The binder, a nanobody, covers a patch on a bacterial YdhG-like domain-containing protein where a helix runs out into a short loop and a strand, with a second helix alongside. Acidic side chains flank the loop.

Target sequence: MADVFFNYIDGLEKDSHKTLCNQLIVLIDEHLTYTERKVWHGHPVWFIDGNPIVGFSKQKKGIRLMFWSGADFDEITLNVRGDKYKDASVFYESEDEIVHSDVQRWLEKAVDIQWDYKNLIKRKGKLERLN

Starting binder sequence: QVQLVESGGGSVQAGGSLRLSCAASGKTSDVLTYGWFRQAPGKEREGVAALKVGLGKTYYADSVKGRFTVSLDNAKNTVYLQMNSLKPEDTALYYCAAVKARTPFPRLERFVDYWGQGTQVTVSA

Here is the predicted structure of the unmutated complex.
């Protein structure tokens, strides 16, 4: 069976983006504790018990790596922050822009710093800390 | 829940081989990582090997790499640890572990959900 992200990666236009995304998959699979990974709302996402943790997507600026709870990681290099929620992101154009030690550290923090996005709709848009 | 029963321990001379088995029963479909740990007298328990279910990816402590092989028989829900070229320092109580997540080997023990009772391996000079 082909990997669940194969069609997403194969559909990217730039080879540099394909290489970059494959590296992100390797890093996330190696350093994150997770229960499920799948294409969710059109983009690769990793989950812990149904709660979205980290994912990436092709955007106009390049490949966005986003942590749903990343605003609380105390990480300056996760420099693109959401207005309403706790998400934080960084954009890449090529694999050589990935600072592997930073990504590893972010993935380790993502297990212990989680906001409860799984129940966001149930709570009528109120985001609560999970752990 | 998940129950883990280890077997196959015993005494061997240095250079010998043993194959440990860990039979998993219960809600085994929830298990995403199996691991083997060991604890020698007076020492902390340490990770030996791990296998991520479905991905087939395996991990080993540096001290056993090239000598030990972890595998899974899905039909029998049984995890194996093939131990070759055994050394006296491999003497320990060996535990099977099950984790309901895919988790990195260096942090595996933190996330263990179920432990077996252990099987003794003794390697004489």
């Amino acid at each position: 069976m082909a990997d669940v992200f194969f069609n997403y990666i194969d559909g990217l236009e730039k080879d540099s983006h394909k290489t970059l995304c494959n590296q992100l998959i390797v890093l996330i699979d190696e350093h994150l504790t997770y229960t499920e990974r799948k294409v969710w709302h059109g983009h690769p996402v990793w989950f812990i018990d149904g709660n979205p943790i980290v994912g990436f997507s092709k955007q106009k600026k390049g490949i966005r790596l986003m942590f749903w709870s990343g605003a609380d990681f105390d990480e300056i290099t996760l420099n693109v922050r959401g207005d309403k929620y706790k998400d934080a992101s960084v954009f890449y154009e090529s694999e050589d822009e990935i600072v592997h030690s930073d990504v590893q550290r972010w993935l380790e923090k993502a297990v212990d710093i989680q906001w409860d996005y799984k129940n966001l709709i149930k709570r009528k848009g109120k985001l609560e800390r999970l752990n | 829940q998940v129950q883990l029963v280890e077997s196959g321990g015993g005494s061997v001379q240095a250079g010998g081989s043993l194959r440990l088995s860990c039979a998993a029963s219960g809600k085994t479909s929830d298990v995403l990582t199996y691991g083997w740990f060991r604890q020698a007298p007076g020492k902390e328990r340490e990770g030996v090997a791990a296998l991520k279910v479905g991905l087939g990816k395996t991990y080993y402590a540096d001290s056993v790499k090239g000598r030990f092989t972890v595998s899974l028989d899905n039909a029998k829900n049984t995890v194996y640890l093939q131990m070759n070229s055994l050394k006296p320092e491999d003497t320990a109580l060996y535990y099977c572990a099950a984790v309901k997540a895919r988790t990195p080997f260096p942090r595996l023990e933190r996330f263990v959900d179920y432990w077996g009772q252990g099987t003794q391996v003794t390697v004489s000079a």

The structures and binding outcomes here all come from computation, and none has been measured. Residues are numbered sequentially along each chain, not by an antibody scheme. Mutations are always in the binder, and each candidate is compared with the parent sequence, the best design up to that point.

In the starting binder, L32 in CDR1 grazes target T35, Y59 in CDR2 hydrogen-bonds to target E30, and R110 in CDR3 forms a salt bridge with target D112. Is L32F/Y59I/R110I predicted to strengthen binding? No, it comes out far weaker, and the candidate cannot be placed confidently on the target. Isoleucine can replace neither polar interaction, which may be the reason, though no single mutation can be blamed.

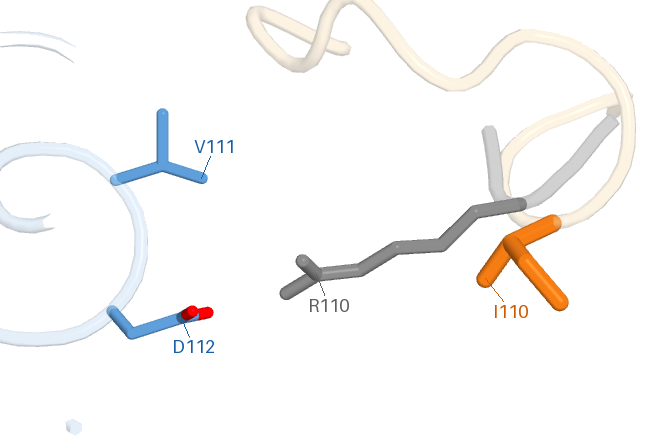
R110I near target V111 and D112, with the candidate laid onto the parent's pose, the old side chain gray, the new one orange and target residues blue. Each close-up shows one of several predicted models, with close polar atoms joined by dashes; the discussion ignores those that don't recur across predictions.

V99 in the binder's CDR3 has no steady contact with the target. Would V99A be worth keeping? Yes, predicted binding improves, and this becomes the parent sequence. Alanine makes no steady contact either, and binder P104 stops resting on target T33, so the contacts do not explain the gain.

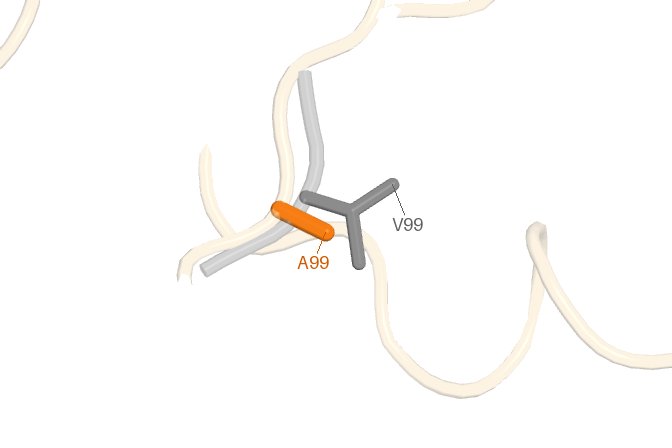
V99A, with no target residue close enough to draw.

Binder K57 in CDR2 forms a salt bridge with target E30, which Y59 both hydrogen-bonds to and lies against. F111 in CDR3 sits on target T33 and V111. Does K57R/Y59F/F111I hurt modelled binding? Yes, badly. The new arginine only brushes target D29, the other replacements make no steady contact, and binder R110 loses its salt bridge. Binder R102 also comes near the like-charged target R37. Loosening both loops together probably accounts for the drop.

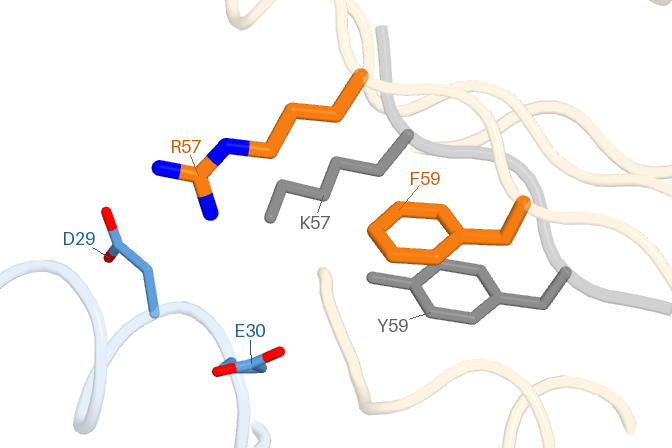
K57R and Y59F with target D29 and E30.

F111L replaces the ring lying across target T33 and V111. Is predicted binding stronger or weaker? Weaker. Leucine keeps T33 but loses V111, and the salt bridge from binder R110 goes too. Binder L55 gains contact with target D29, while R102 adds a hydrogen bond to target Y34 but nears target R37. Leucine seems too small to span the phenylalanine's site.

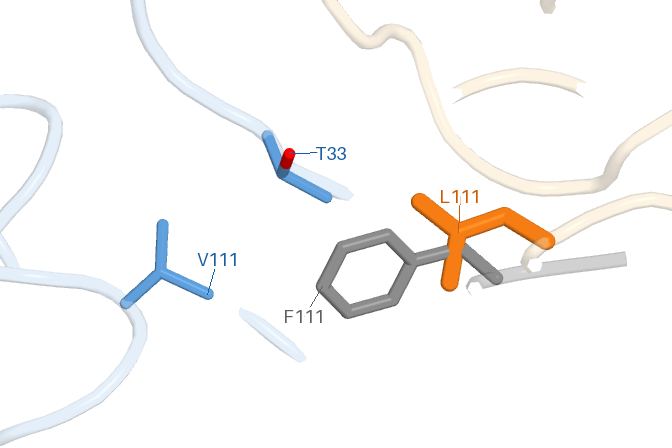
F111L with target T33 and V111.

Binder R102 in CDR3 rests on target Y34, and their backbones hydrogen-bond. Y59 holds target E30, and F111 covers target T33 and V111. Does Y59F/R102G/F111Y strengthen computed binding? No, it is much weaker, with no reliable bound structure. A lost hydroxyl at 59, a more flexible backbone at 102 and an added hydroxyl at 111 could each contribute.

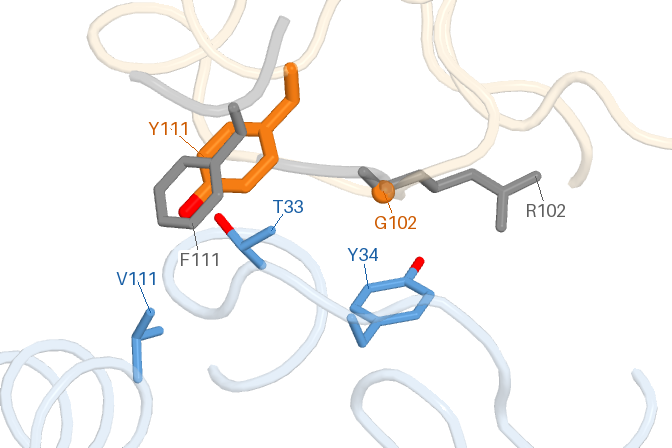
R102G and F111Y with target T33, Y34 and V111.

Next to R102 and its pairing with target Y34, binder T103 hydrogen-bonds to and nestles against target T33, while R110 pairs with target D112. If R102T/T103R/R110S were adopted, would it be worth keeping? No, predicted binding declines sharply and the binder's placement is uncertain. Arginine may be too bulky at 103, and serine cannot form a salt bridge, but these effects are not separated.

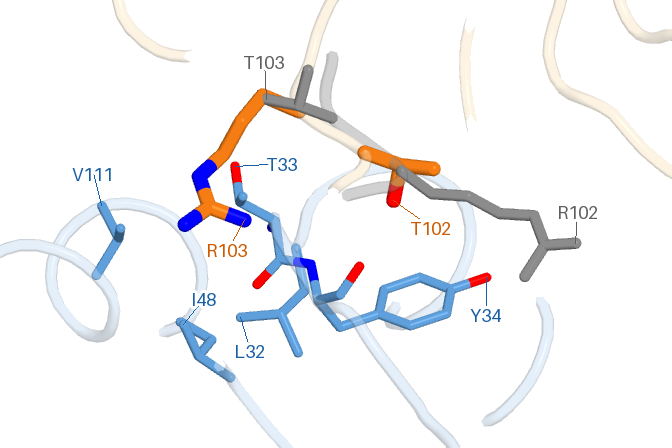
R102T and T103R, laid onto the parent's pose, with target L32, T33, Y34, I48 and V111.

Binder K52 in CDR2 hydrogen-bonds to the backbone of target D29 and E30. R110 reaches target D112, and F111 target T33 and V111. Is K52R/R110G/F111L expected to hurt binding? Yes, it does. Arginine keeps only the D29 bond, glycine makes no steady contact, leucine holds only T33, and binder R102 again nears target R37. F111L is a setback by itself, so the cost of the other mutations is unclear.

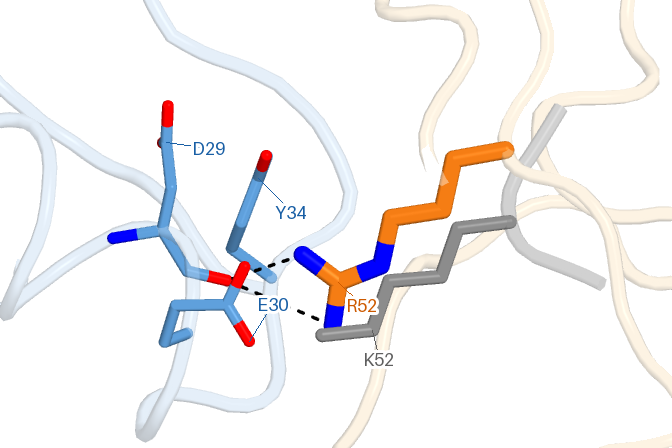
K52R with target D29, E30 and Y34.

A101 in the binder's CDR3 lightly touches target T33, Y34 and T35. Which word fits the predicted binding of A101S, stronger or weaker? Weaker, by a wide margin. Serine makes the same light contacts, but binder T103 loses both its hydrogen bond and its packing with target T33. The added hydroxyl may shift how the loop sits.

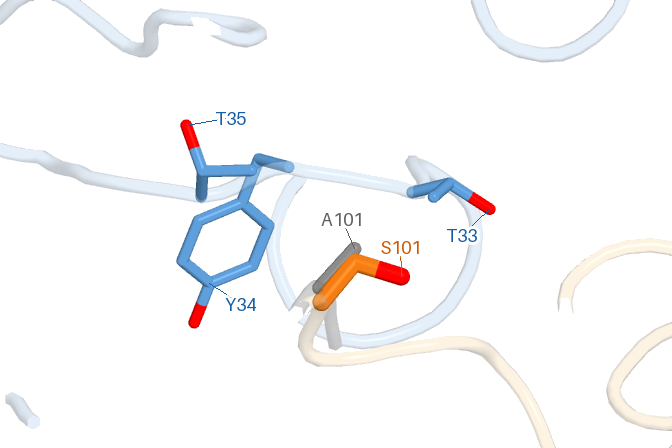
A101S with target T33, Y34 and T35.

Binder Y59 offers target E30 a hydrogen bond and a ring to lie against. Does Y59R strengthen modelled binding? No, it stays about the same, and the parent sequence is retained. Arginine forms a salt bridge with E30, apparently an even exchange for what tyrosine provides.

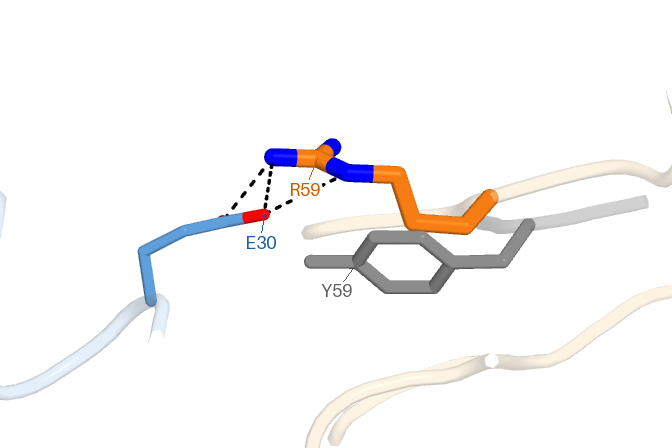
Y59R with target E30.

F111W enlarges the ring that covers target T33 and V111. Would it be worth adopting? No, predicted binding falls steeply, and no dependable bound structure emerges. With leucine also falling short, the site appears to suit something close to phenylalanine in size and shape.

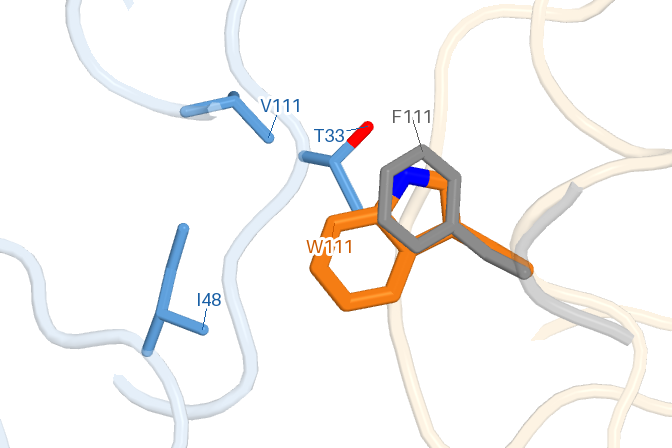
F111W with target T33, I48 and V111.

R102A shortens the binder residue that lies on target Y34 and pairs with its backbone. Does it hurt predicted binding? No, it helps, and joins V99A in the parent sequence. Alanine keeps both the backbone bond and the packing, so neither needs the long side chain. The gain may come from removing a positive charge that strays near target R37 in several earlier candidates.

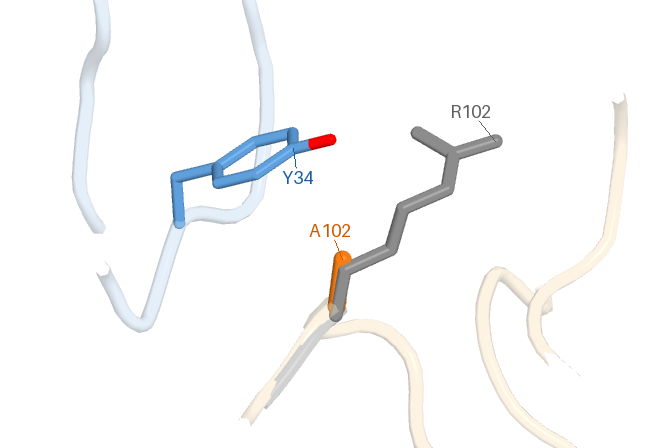
R102A with target Y34.

In CDR3, binder R107 leans on target E108, R110 pairs with target D112, and F111 covers target T33 and V111. Is R107S/R110G/F111L predicted to bind more strongly or more weakly? Far more weakly, with no convincing placement on the target. All three side chains shrink, which plausibly strips away the hold on the second helix.

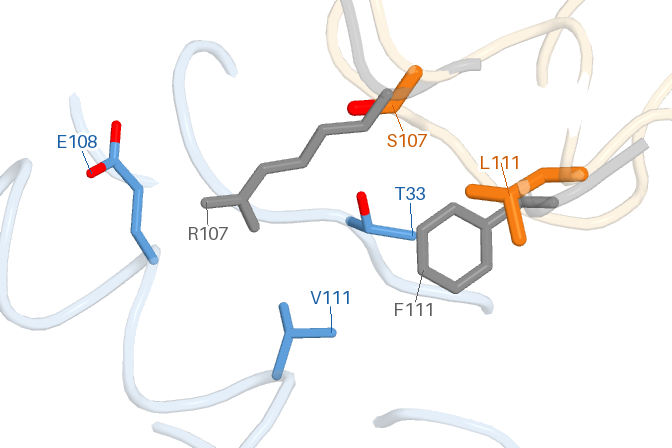
R107S and F111L with target T33, E108 and V111.

Binder P106 and E109 have no steady target contact, while R107 between them rests on target E108. Does P106S/R107W/E109L strengthen computed binding? Yes, and all three mutations enter the parent sequence. Tryptophan lies against both E108 and target V111, while the serine and leucine make no steady contact. Broader nonpolar coverage is a likely reason, although no candidate tests R107W alone.

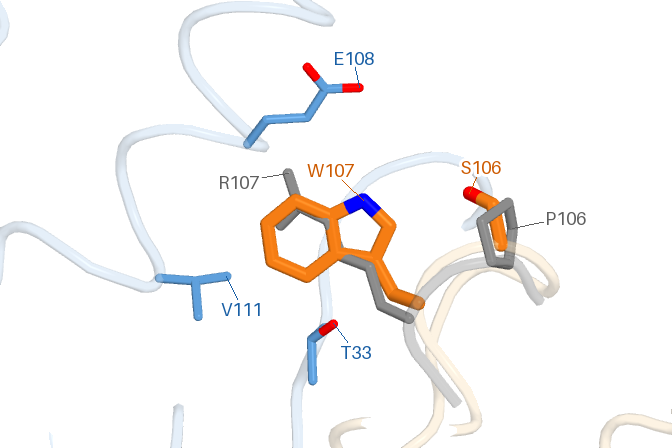
R107W and P106S with target T33, E108 and V111.

Binder K57 forms its salt bridge with target E30, A102 pairs with target Y34, and P104 sits against target H31. Would K57R/A102F/P104S be worth keeping? No, predicted binding declines greatly. Phenylalanine preserves the Y34 contacts, but serine merely skims E30 and H31, and arginine gives up the salt bridge for a slight touch on target D29. Those losses may explain the result, though their shares are unknown.

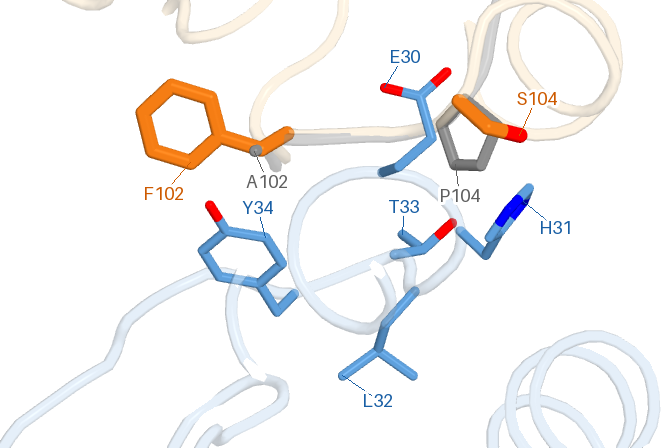
A102F and P104S with target E30, H31, L32, T33 and Y34.

The binder's L32 now packs against target T35. Does L32V hurt modelled binding? Yes, severely. The shorter valine hardly reaches T35, and binder Y59 loses its hydrogen bond to target E30. Leucine's reach may help seat the binder as a whole.

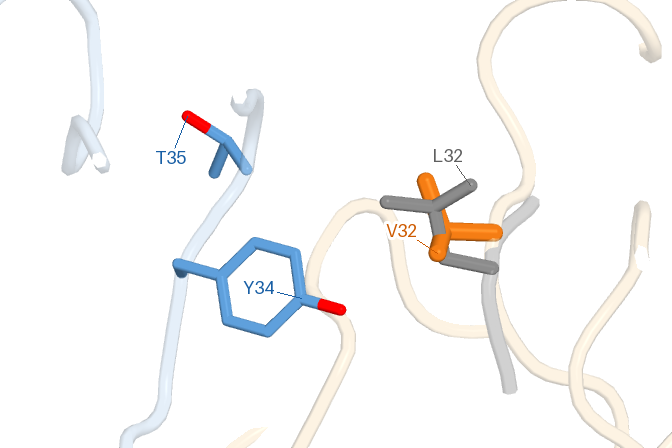
L32V with target Y34 and T35.

Y59 still hydrogen-bonds to and lies against target E30 in the current parent sequence. In this setting, is the predicted binding of Y59R stronger or weaker? Neither; it is about equal, and tyrosine stays. Arginine again forms a salt bridge with E30, suggesting that either side chain can satisfy the carboxylate.

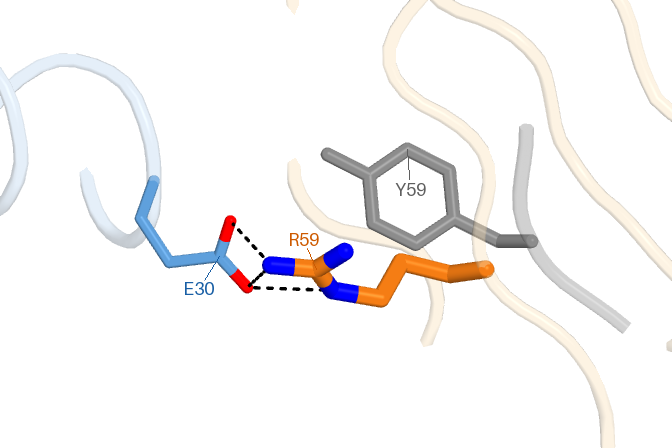
Y59R with target E30.

Binder T103 both hydrogen-bonds to and packs against target T33. Is T103V expected to strengthen binding? No, binding gets weaker. Valine only grazes T33, although binder P104 gains contact with target L32 and T33. Because valine resembles threonine in shape, the missing hydroxyl is the likely cause.

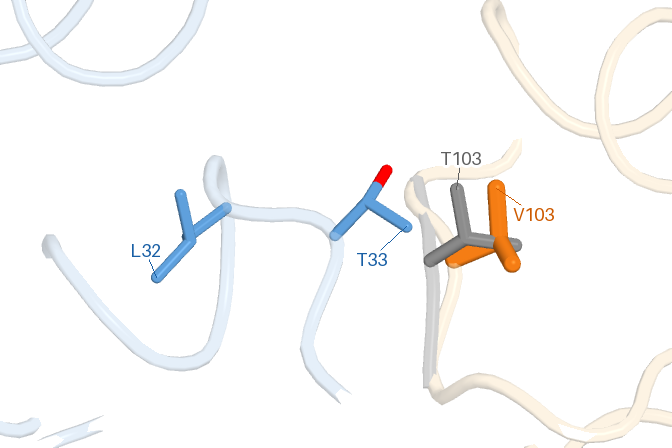
T103V with target L32 and T33.

Binder A102 pairs with target Y34, T103 with target T33, and R110 with target D112. If A102S/T103P/R110S were adopted, would predicted binding benefit? No, it drops heavily, and the complex cannot be modelled with confidence. Proline removes the hydroxyl at 103 and constrains the backbone, while serine at 110 removes a charge; any of the mutations may contribute.

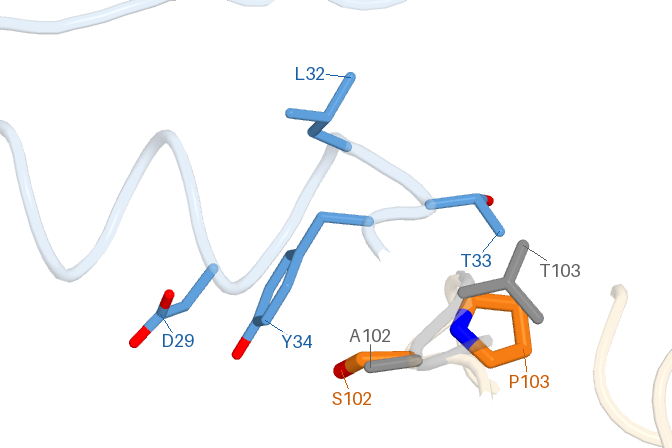
A102S and T103P with target D29, L32, T33 and Y34.

The best design overall carries V99A/R102A/P106S/R107W/E109L. Its interface is modelled with confidence, and it is predicted to bind far better than the starting binder.

Final binder sequence: QVQLVESGGGSVQAGGSLRLSCAASGKTSDVLTYGWFRQAPGKEREGVAALKVGLGKTYYADSVKGRFTVSLDNAKNTVYLQMNSLKPEDTALYYCAAAKAATPFSWLLRFVDYWGQGTQVTVSA

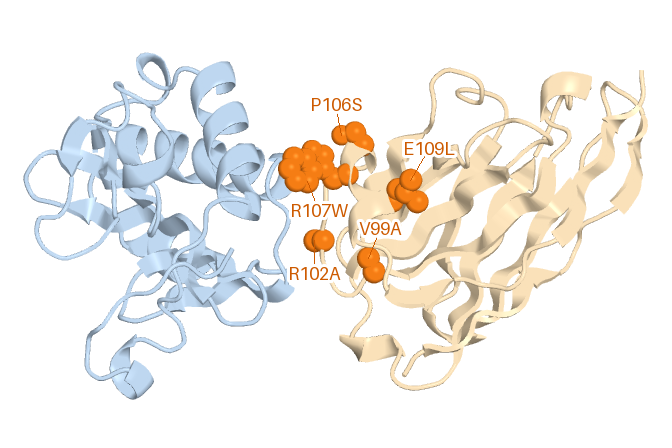
The final complex, with the target pale blue, the binder pale orange and side chains that differ from the start as orange spheres.

Against this target, the predictions favor a CDR3 that lies closely along the loop: alanine at 101, alanine at 102 pairing with the backbone of target Y34, and threonine at 103 bonding to target T33. Alanine is also preferred over valine at 99, for reasons the contacts do not show. Target T33 and V111 suit phenylalanine at binder 111, and target T35 suits leucine at binder 32. Tryptophan at 107 adds cover over target E108 and V111, though its benefit is seen only alongside P106S/E109L.

The acidic flanks call for polar partners: tyrosine or arginine at binder 59 for target E30, supported by K52 and K57, and R110 for target D112. The case for those last three, and for P104 on target H31, rests on candidates with several mutations. The predictions argue against leucine or tryptophan at 111, valine at 32 or 103, serine at 101, and keeping arginine at 102.